Scientist: How does a nanobody grip a helical surface that mixes small and greasy side chains with charged arginine? The target is an antitoxin Xre/MbcA/ParS toxin-binding domain-containing protein from Stenotrophomonas.

Target sequence: MTNLEELRGPAFRAFVGLARAWKLTDSEQLLLLGCPSGADFSHWKEGDLATLGVDAITRISLLLGIYSALHAIFTDPDQADTWLRRTHANGELAGGRALDLMVCNGLPGVRQVHGQLRCLVI

Starting nanobody: QVQLVESGGGLVQPGGSLRLSCAASRSVSSLLYVGWYRQAPGKERESVASHLILLPPKYADSVKGRFTISRDNAKNTVYLQMNSLKPEDTAVYYCTTSADLGTPQSWGQGTQVTVSS

This is the structural model for those sequences.
């Protein structure tokens, strides 16, 4: 396992990239990261990552897995980056948006979306 | 801007091995994405191996089990270990990196690999 200190920088930069690609609001970002305090989140944005722990890094890893799967499924990056906000007619996501499941159901919601997308990647 | 220099290509017999190196002008540990592509004469460039940080490496089906991508942070170098080489692996191999999601990839100049008896 790579040293936690070495992972914090790249992990948070990756999350900033996800937030940009998916156009996440600050509220959505906090919820996806496991509800860090507003003070912690502000420090992270300023480059002080001392409180960025294993739980947040685990969540970022799952979110990167979702991003990677979407970009494997869709050759058009706009389709890949907008997928989380689309309403789905069928399947476990029927009647809703994957982003809402991820935001409202915490880590189990993120794992559910991650699992479904990984099953679609050939 | 990240400058990339590939090396390690050459002529090898079928069944042989080569290790390609890609030296980066900036820290490899700061790169989110590293990858290897190849282009054979008359064909489109195709992804061979890639590694997005925090995730397992990915490989093209044609090279799974034979090729391994890796990083050496101390040497600022990305590697592609190629084993059990086949004539179909003959191509120019390119290293590519990206520091952030959604940014344009940086590319090296390429290194020729020729697998022939």
């Amino acid at each position: 396992m790579t040293n936690l200190e070495e992972l914090r920088g790249p992990a948070f930069r990756a999350f900033v990239g996800l937030a940009r690609a998916w156009k996440l609001t600050d509220s959505e970002q906090l919820l996806l990261l496991g509800c860090p305090s507003g003070a912690d989140f502000s420090h992270w944005k300023e480059g002080d990552l001392a409180t960025l722990g294993v739980d947040a890094i685990t969540r970022i890893s799952l979110l990167l897995g979702i991003y990677s799967a979407l970009h494997a499924i869709f050759t058009d990056p706009d389709q890949a980056d907008t997928w989380l906000r689309r309403t789905h007619a069928n399947g476990e996501l029927a009647g809703g948006r994957a982003l809402d499941l991820m935001v409202c159901n915490g880590l189990p919601g993120v794992r559910q979306v991650h699992g479904q997308l990984r099953c679609l990647v050939i | 801007q990240v400058q990339l220099v590939e090396s390690g290509g050459g002529l090898v017999q079928p069944g042989g091995s080569l290790r390609l190196s890609c030296a980066a002008s900036r820290s490899v540990s700061s790169l989110l994405y590293v990858g290897w592509y190849r282009q054979a004469p008359g064909k489109e460039r195709e992804s061979v191996a890639s590694h997005l940080i925090l995730l397992p490496p990915k490989y093209a089906d044609s090279v799974k089990g034979r090729f391994t991508i890796s990083r050496d942070n101390a040497k600022n170098t990305v590697y592609l270990q190629m084993n059990s080489l086949k004539p179909e692996d003959t191509a120019v191999y390119y290293c590519t990196t990206s520091a952030d999601l959604g940014t344009p990839q940086s590319w090296g100049q390429g290194t020729q690999v020729t697998v022939s008896s």

Colleague: Every structure and outcome here is computed by prediction rather than measured in an assay. Numbering runs sequentially along each chain, not by an antibody scheme. Initially, the binder's CDR1 lies against target Pro10, Arg13 and Ala14, its CDR2 around Ser61 and Leu64, and its CDR3 against Gly17, Leu18 and Tyr67.

Scientist: What does L54T do in CDR2?

Colleague: It underperforms the start by far in silico. Leu54 nestles among target Leu7, Ala11, Ile60, Ser61 and Leu64, with a backbone hydrogen bond to Ser61. Threonine yields no reliable pose, perhaps being too short and polar for this patch.

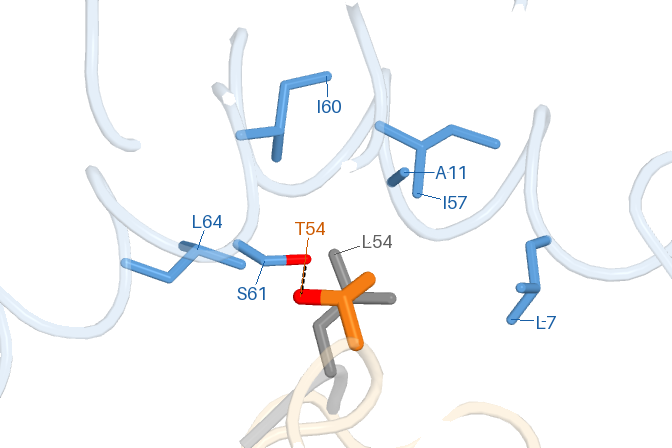
L54T near target Ile60, Ser61 and Leu64, with the old side chain gray, the new one orange and target residues blue. Only one of the repeated predictions is pictured each time, with dashes for its possible hydrogen bonds; a bond that most other predictions lack is treated as absent in the text.

Scientist: And L32Q+L54I+A99E, one in each loop?

Colleague: This also underperforms heavily. Binder Leu32 originally covers target Pro10, Arg13 and Ala14, while Ala99 grazes Arg13. The variant cannot be placed with confidence, and no single substitution can be blamed.

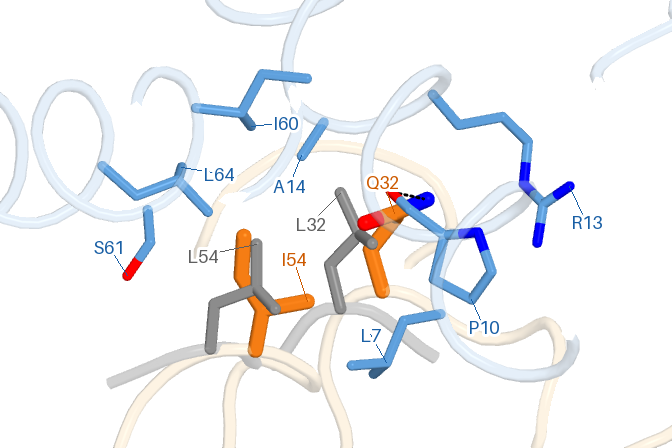
L54I and L32Q with target Pro10, Arg13, Ser61 and Leu64.

Scientist: What about S30F in CDR1?

Colleague: It performs about level with the start, which remains the running best. Either residue hydrogen-bonds to target Arg13 through its backbone, which may explain the tolerance. New backbone bonds from binder Ala99 to Arg13 and Leu101 to Arg20 bring no clear gain.

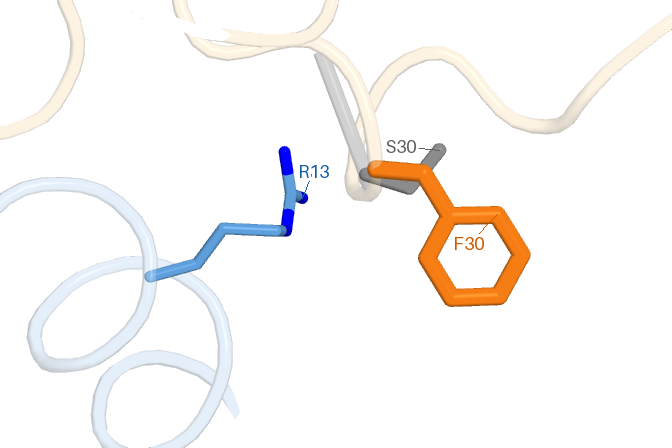
S30F beside target Arg13.

Scientist: How does L55T fare in CDR2?

Colleague: It outperforms the start in silico and becomes the running best. Threonine keeps leucine's contact with target Leu64 but gives up Gly65. Meanwhile binder Leu52 reaches Leu64, and Arg13 gains a backbone hydrogen bond from Ala99 and a salt bridge from Asp100. The benefit may lie in that resettling.

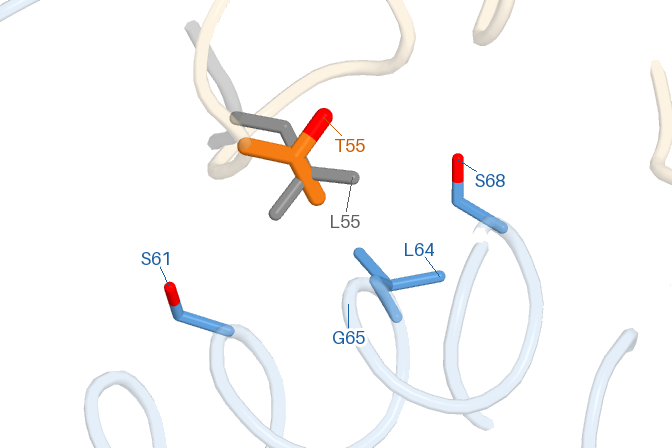
L55T with target Ser61, Leu64, Gly65 and Ser68.

Scientist: Suppose we add L31T+D100Q+L101M.

Colleague: That underperforms the running best. Neutral Gln100 loses the salt bridge to target Arg13, and the Ala99 bond goes too. Met101 trades target Leu18 for Ala14 and Leu64, while position 31 still only brushes Arg13. The weakened hold on arginine is a plausible cause, though not an isolated one.

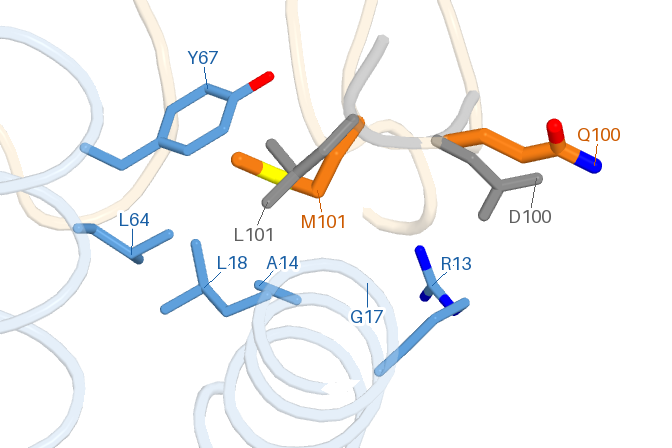
L101M and D100Q with target Arg13, Gly17, Leu18 and Tyr67.

Scientist: And L32Q alone?

Colleague: It underperforms as well. Leucine rests against target Arg13 and Ala14, whereas glutamine keeps Ala14 and hydrogen-bonds to the Arg13 backbone. Binder Ile53 gains Ala14, but Leu54 loses Ile57. In this setting, the polar bond apparently fails to repay the altered packing.

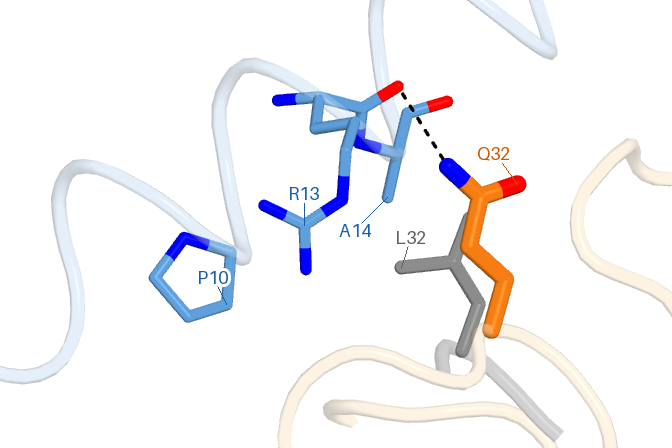
L32Q with target Pro10, Arg13 and Ala14.

Scientist: What happens with L32Q+I53V+L101V?

Colleague: The combination outperforms the running best and replaces it, carrying Thr55 along. Gln32 now hydrogen-bonds to the target's Pro10 backbone while lying against Arg13 and Ala14. Val101 adds Ala14 and Leu64 to leucine's Gly17, Leu18 and Tyr67, and binder Gly102 gains a backbone bond to Tyr67. Val53 only skims the surface where isoleucine met Pro10, and Leu54 loses Leu7 and Ile57. The smaller valines may let the loops seat differently, but neither is tested alone.

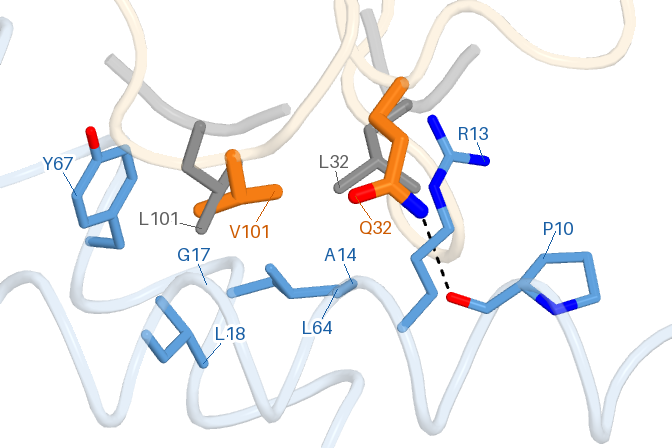
L101V and L32Q with target Pro10, Ala14, Leu18 and Tyr67.

Scientist: Where does S30E take that design?

Colleague: It underperforms by a wide margin in silico. Glutamate touches target Pro10 and forms a salt bridge with Arg13, replacing serine's backbone bond. However, the bonds from binder Gln32 to Pro10 and Ala99 to Arg13 vanish. An attractive charge pair seems to disrupt a more useful network.

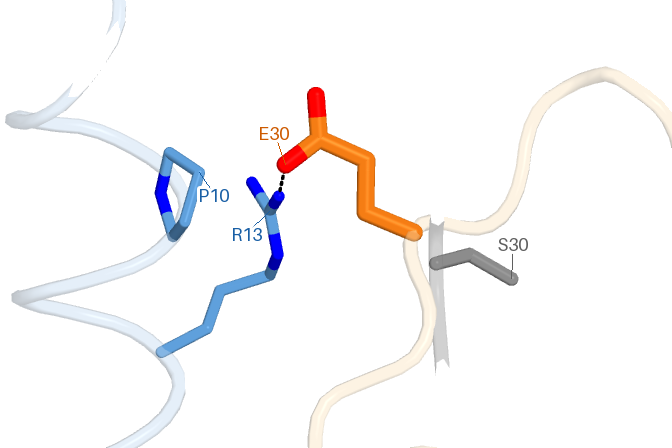
S30E with target Pro10 and Arg13.

Scientist: How about V53Y+L54D+T55I, all in CDR2?

Colleague: That greatly underperforms, and no dependable pose emerges. Leu54 had been touching target Pro10, Ala11 and Ser61, and Thr55 touching Leu64. Burying aspartate there is probably costly, although the bulky tyrosine or the isoleucine could contribute.

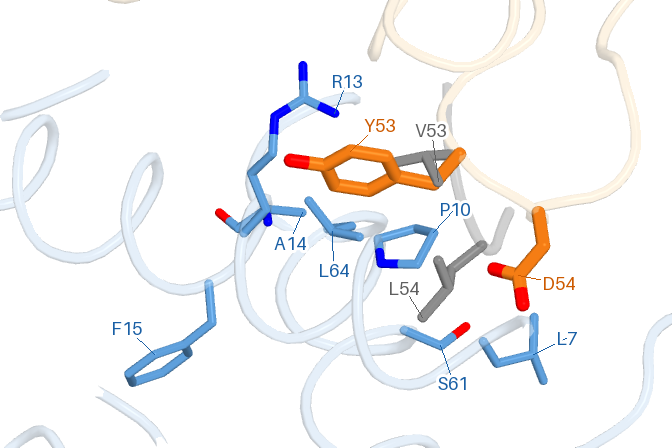
L54D and V53Y, with the variant laid onto the earlier design's pose, near target Pro10, Ser61 and Leu64.

Scientist: What does L54V give?

Colleague: It underperforms sharply. Valine retains target Ala11 and Ser61, including the backbone bond, but loses Pro10. In CDR3, Val101 loses target Leu18 and Leu64, and Gly102 its bond to Tyr67. Being hydrophobic is evidently insufficient, and leucine's reach may help seat the other loops.

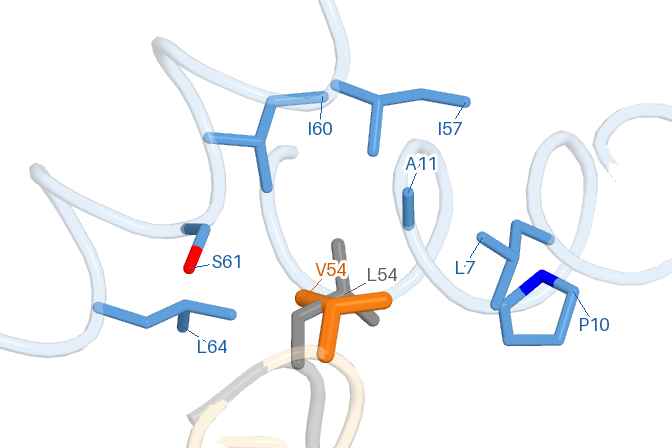
L54V with target Pro10, Ala11, Ser61 and Leu64.

Scientist: And A99E by itself in CDR3?

Colleague: Here too the variant underperforms by far. Alanine's backbone bonds to target Arg13, while glutamate finds no lasting partner. Binder Asp100 switches its salt bridge from Arg13 to Arg20, and Val101 leaves Leu64. The larger, charged side chain may displace the loop.

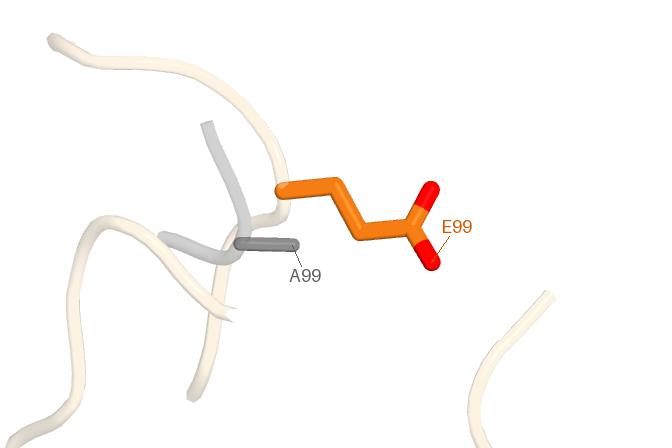
A99E, with no target residue close enough to be drawn.

Scientist: What comes of Q32M+L52V+L54P?

Colleague: It underperforms severely, and the pose moves. Met32 spreads across target Pro10, Ala11, Ala14, Ser61 and Leu64 without glutamine's hydrogen bond. Val52 adds Ser61 to Leu64, but Pro54 hardly meets the target. Binder Ser30 and Ala99 both lose their bonds to Arg13. The new greasy contacts apparently cannot compensate, though the substitutions' effects are inseparable.

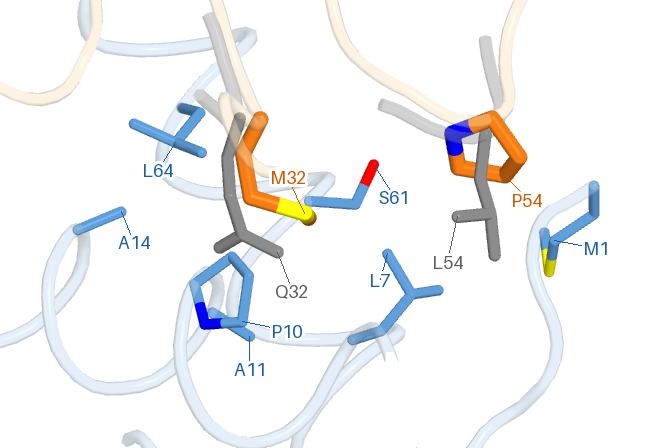
Q32M and L54P, with the old binder laid onto the new pose, near target Pro10, Ala14, Ser61 and Leu64.

Scientist: And the reversion Q32L?

Colleague: In silico it underperforms the running best by a large margin. Leucine covers target Pro10, Arg13 and Ala14 but cannot donate the side-chain hydrogen bond to Pro10. Arg13 loses binder Ala99 and Asp100, the latter turning to Arg20. So glutamine helps alongside Val53 and Val101, although it hurt before they were present.

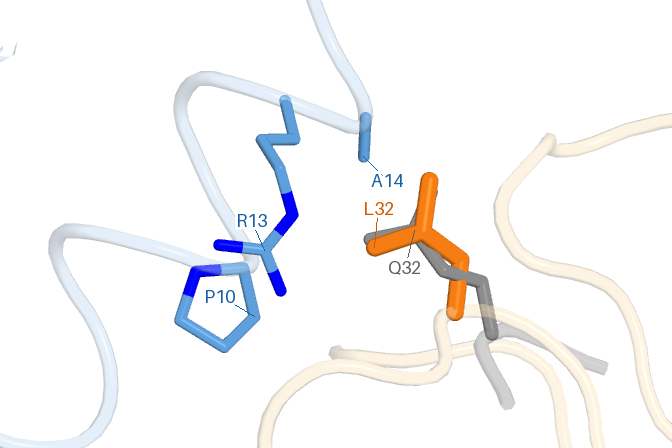
Q32L with target Pro10, Arg13 and Ala14.

Scientist: What is the result of T55D?

Colleague: It underperforms drastically, leaving no trustworthy pose. Threonine leans on target Leu64, and a carboxylate there would probably shed water without finding a compensating partner.

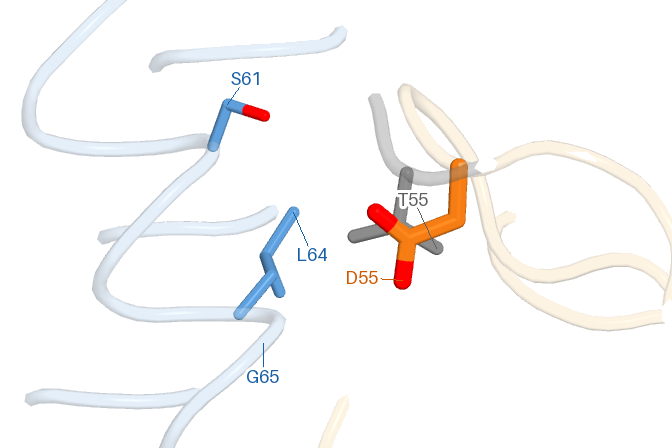
T55D with target Ser61, Leu64 and Gly65.

Scientist: How does L52F+L54E+D100K do?

Colleague: That variant also underperforms by far and has no convincing placement. It enlarges a residue touching target Leu64, puts charge into Leu54's largely nonpolar site, and reverses the charge paired with target Arg13. Any of these could be responsible.

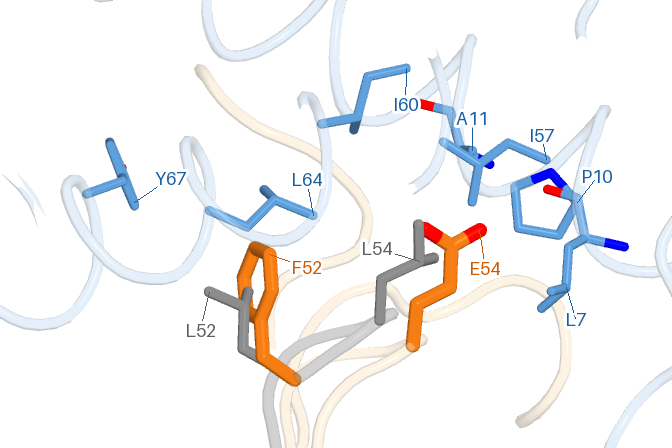
L54E and L52F, with the variant laid onto the earlier design's pose, near target Ala11, Ile60 and Leu64.

Scientist: And the reversion T55L?

Colleague: It outperforms the running best in silico and is kept. Leucine contacts target Ser61 as well as Leu64. Binder Leu54 gains Ile60, although it loses its backbone bond to Ser61. Threonine's earlier advantage thus depends on context. With the Arg13 network in place, fuller nonpolar packing may matter more.

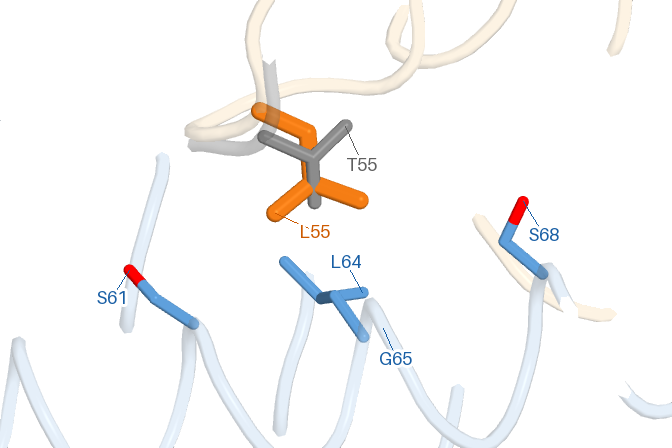
T55L with target Ser61, Leu64, Gly65 and Ser68.

Scientist: Which design is best overall?

Colleague: That last one, which differs from the start by L32Q+I53V+L101V. It far outperforms the start in silico, with a confidently predicted interface.

Final sequence: QVQLVESGGGLVQPGGSLRLSCAASRSVSSLQYVGWYRQAPGKERESVASHLVLLPPKYADSVKGRFTISRDNAKNTVYLQMNSLKPEDTAVYYCTTSADVGTPQSWGQGTQVTVSS

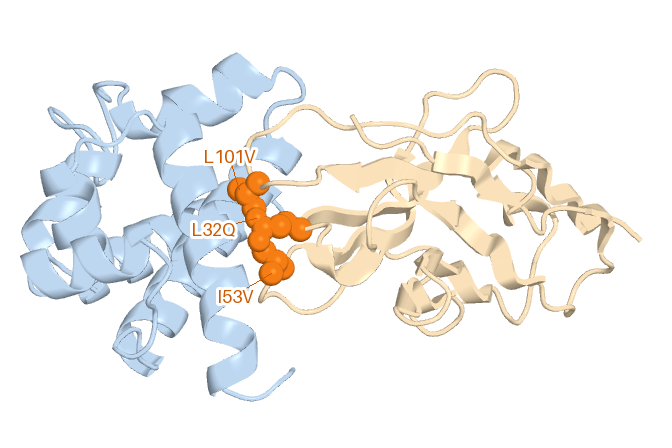
The whole final complex, with the target pale blue, the binder pale orange and side chains that differ from the start as orange spheres.

Scientist: So what does this target want from a binder?

Colleague: The predictions favor nonpolar packing around target Leu64 beside a polar network around Arg13. On the binder, they favor leucine at 54, with Leu52 and Leu55 against Leu64, and Val101 spanning Ala14, Gly17, Leu18, Leu64 and Tyr67. Gln32 bonds to the Pro10 backbone and is favored in the company of Val53 and Val101. Target Arg13 is held by binder Asp100 and the backbones of Ser30 and Ala99, while binder Lys58 and Gly102 bond to Ser68 and Tyr67 respectively.

The predictions disfavor shortening Leu54, placing aspartate at 55, and adding glutamate at 30 or 99, even with arginine nearby. Preferences at 32 and 55 reverse as other positions change, so both are best judged in the design that will carry them.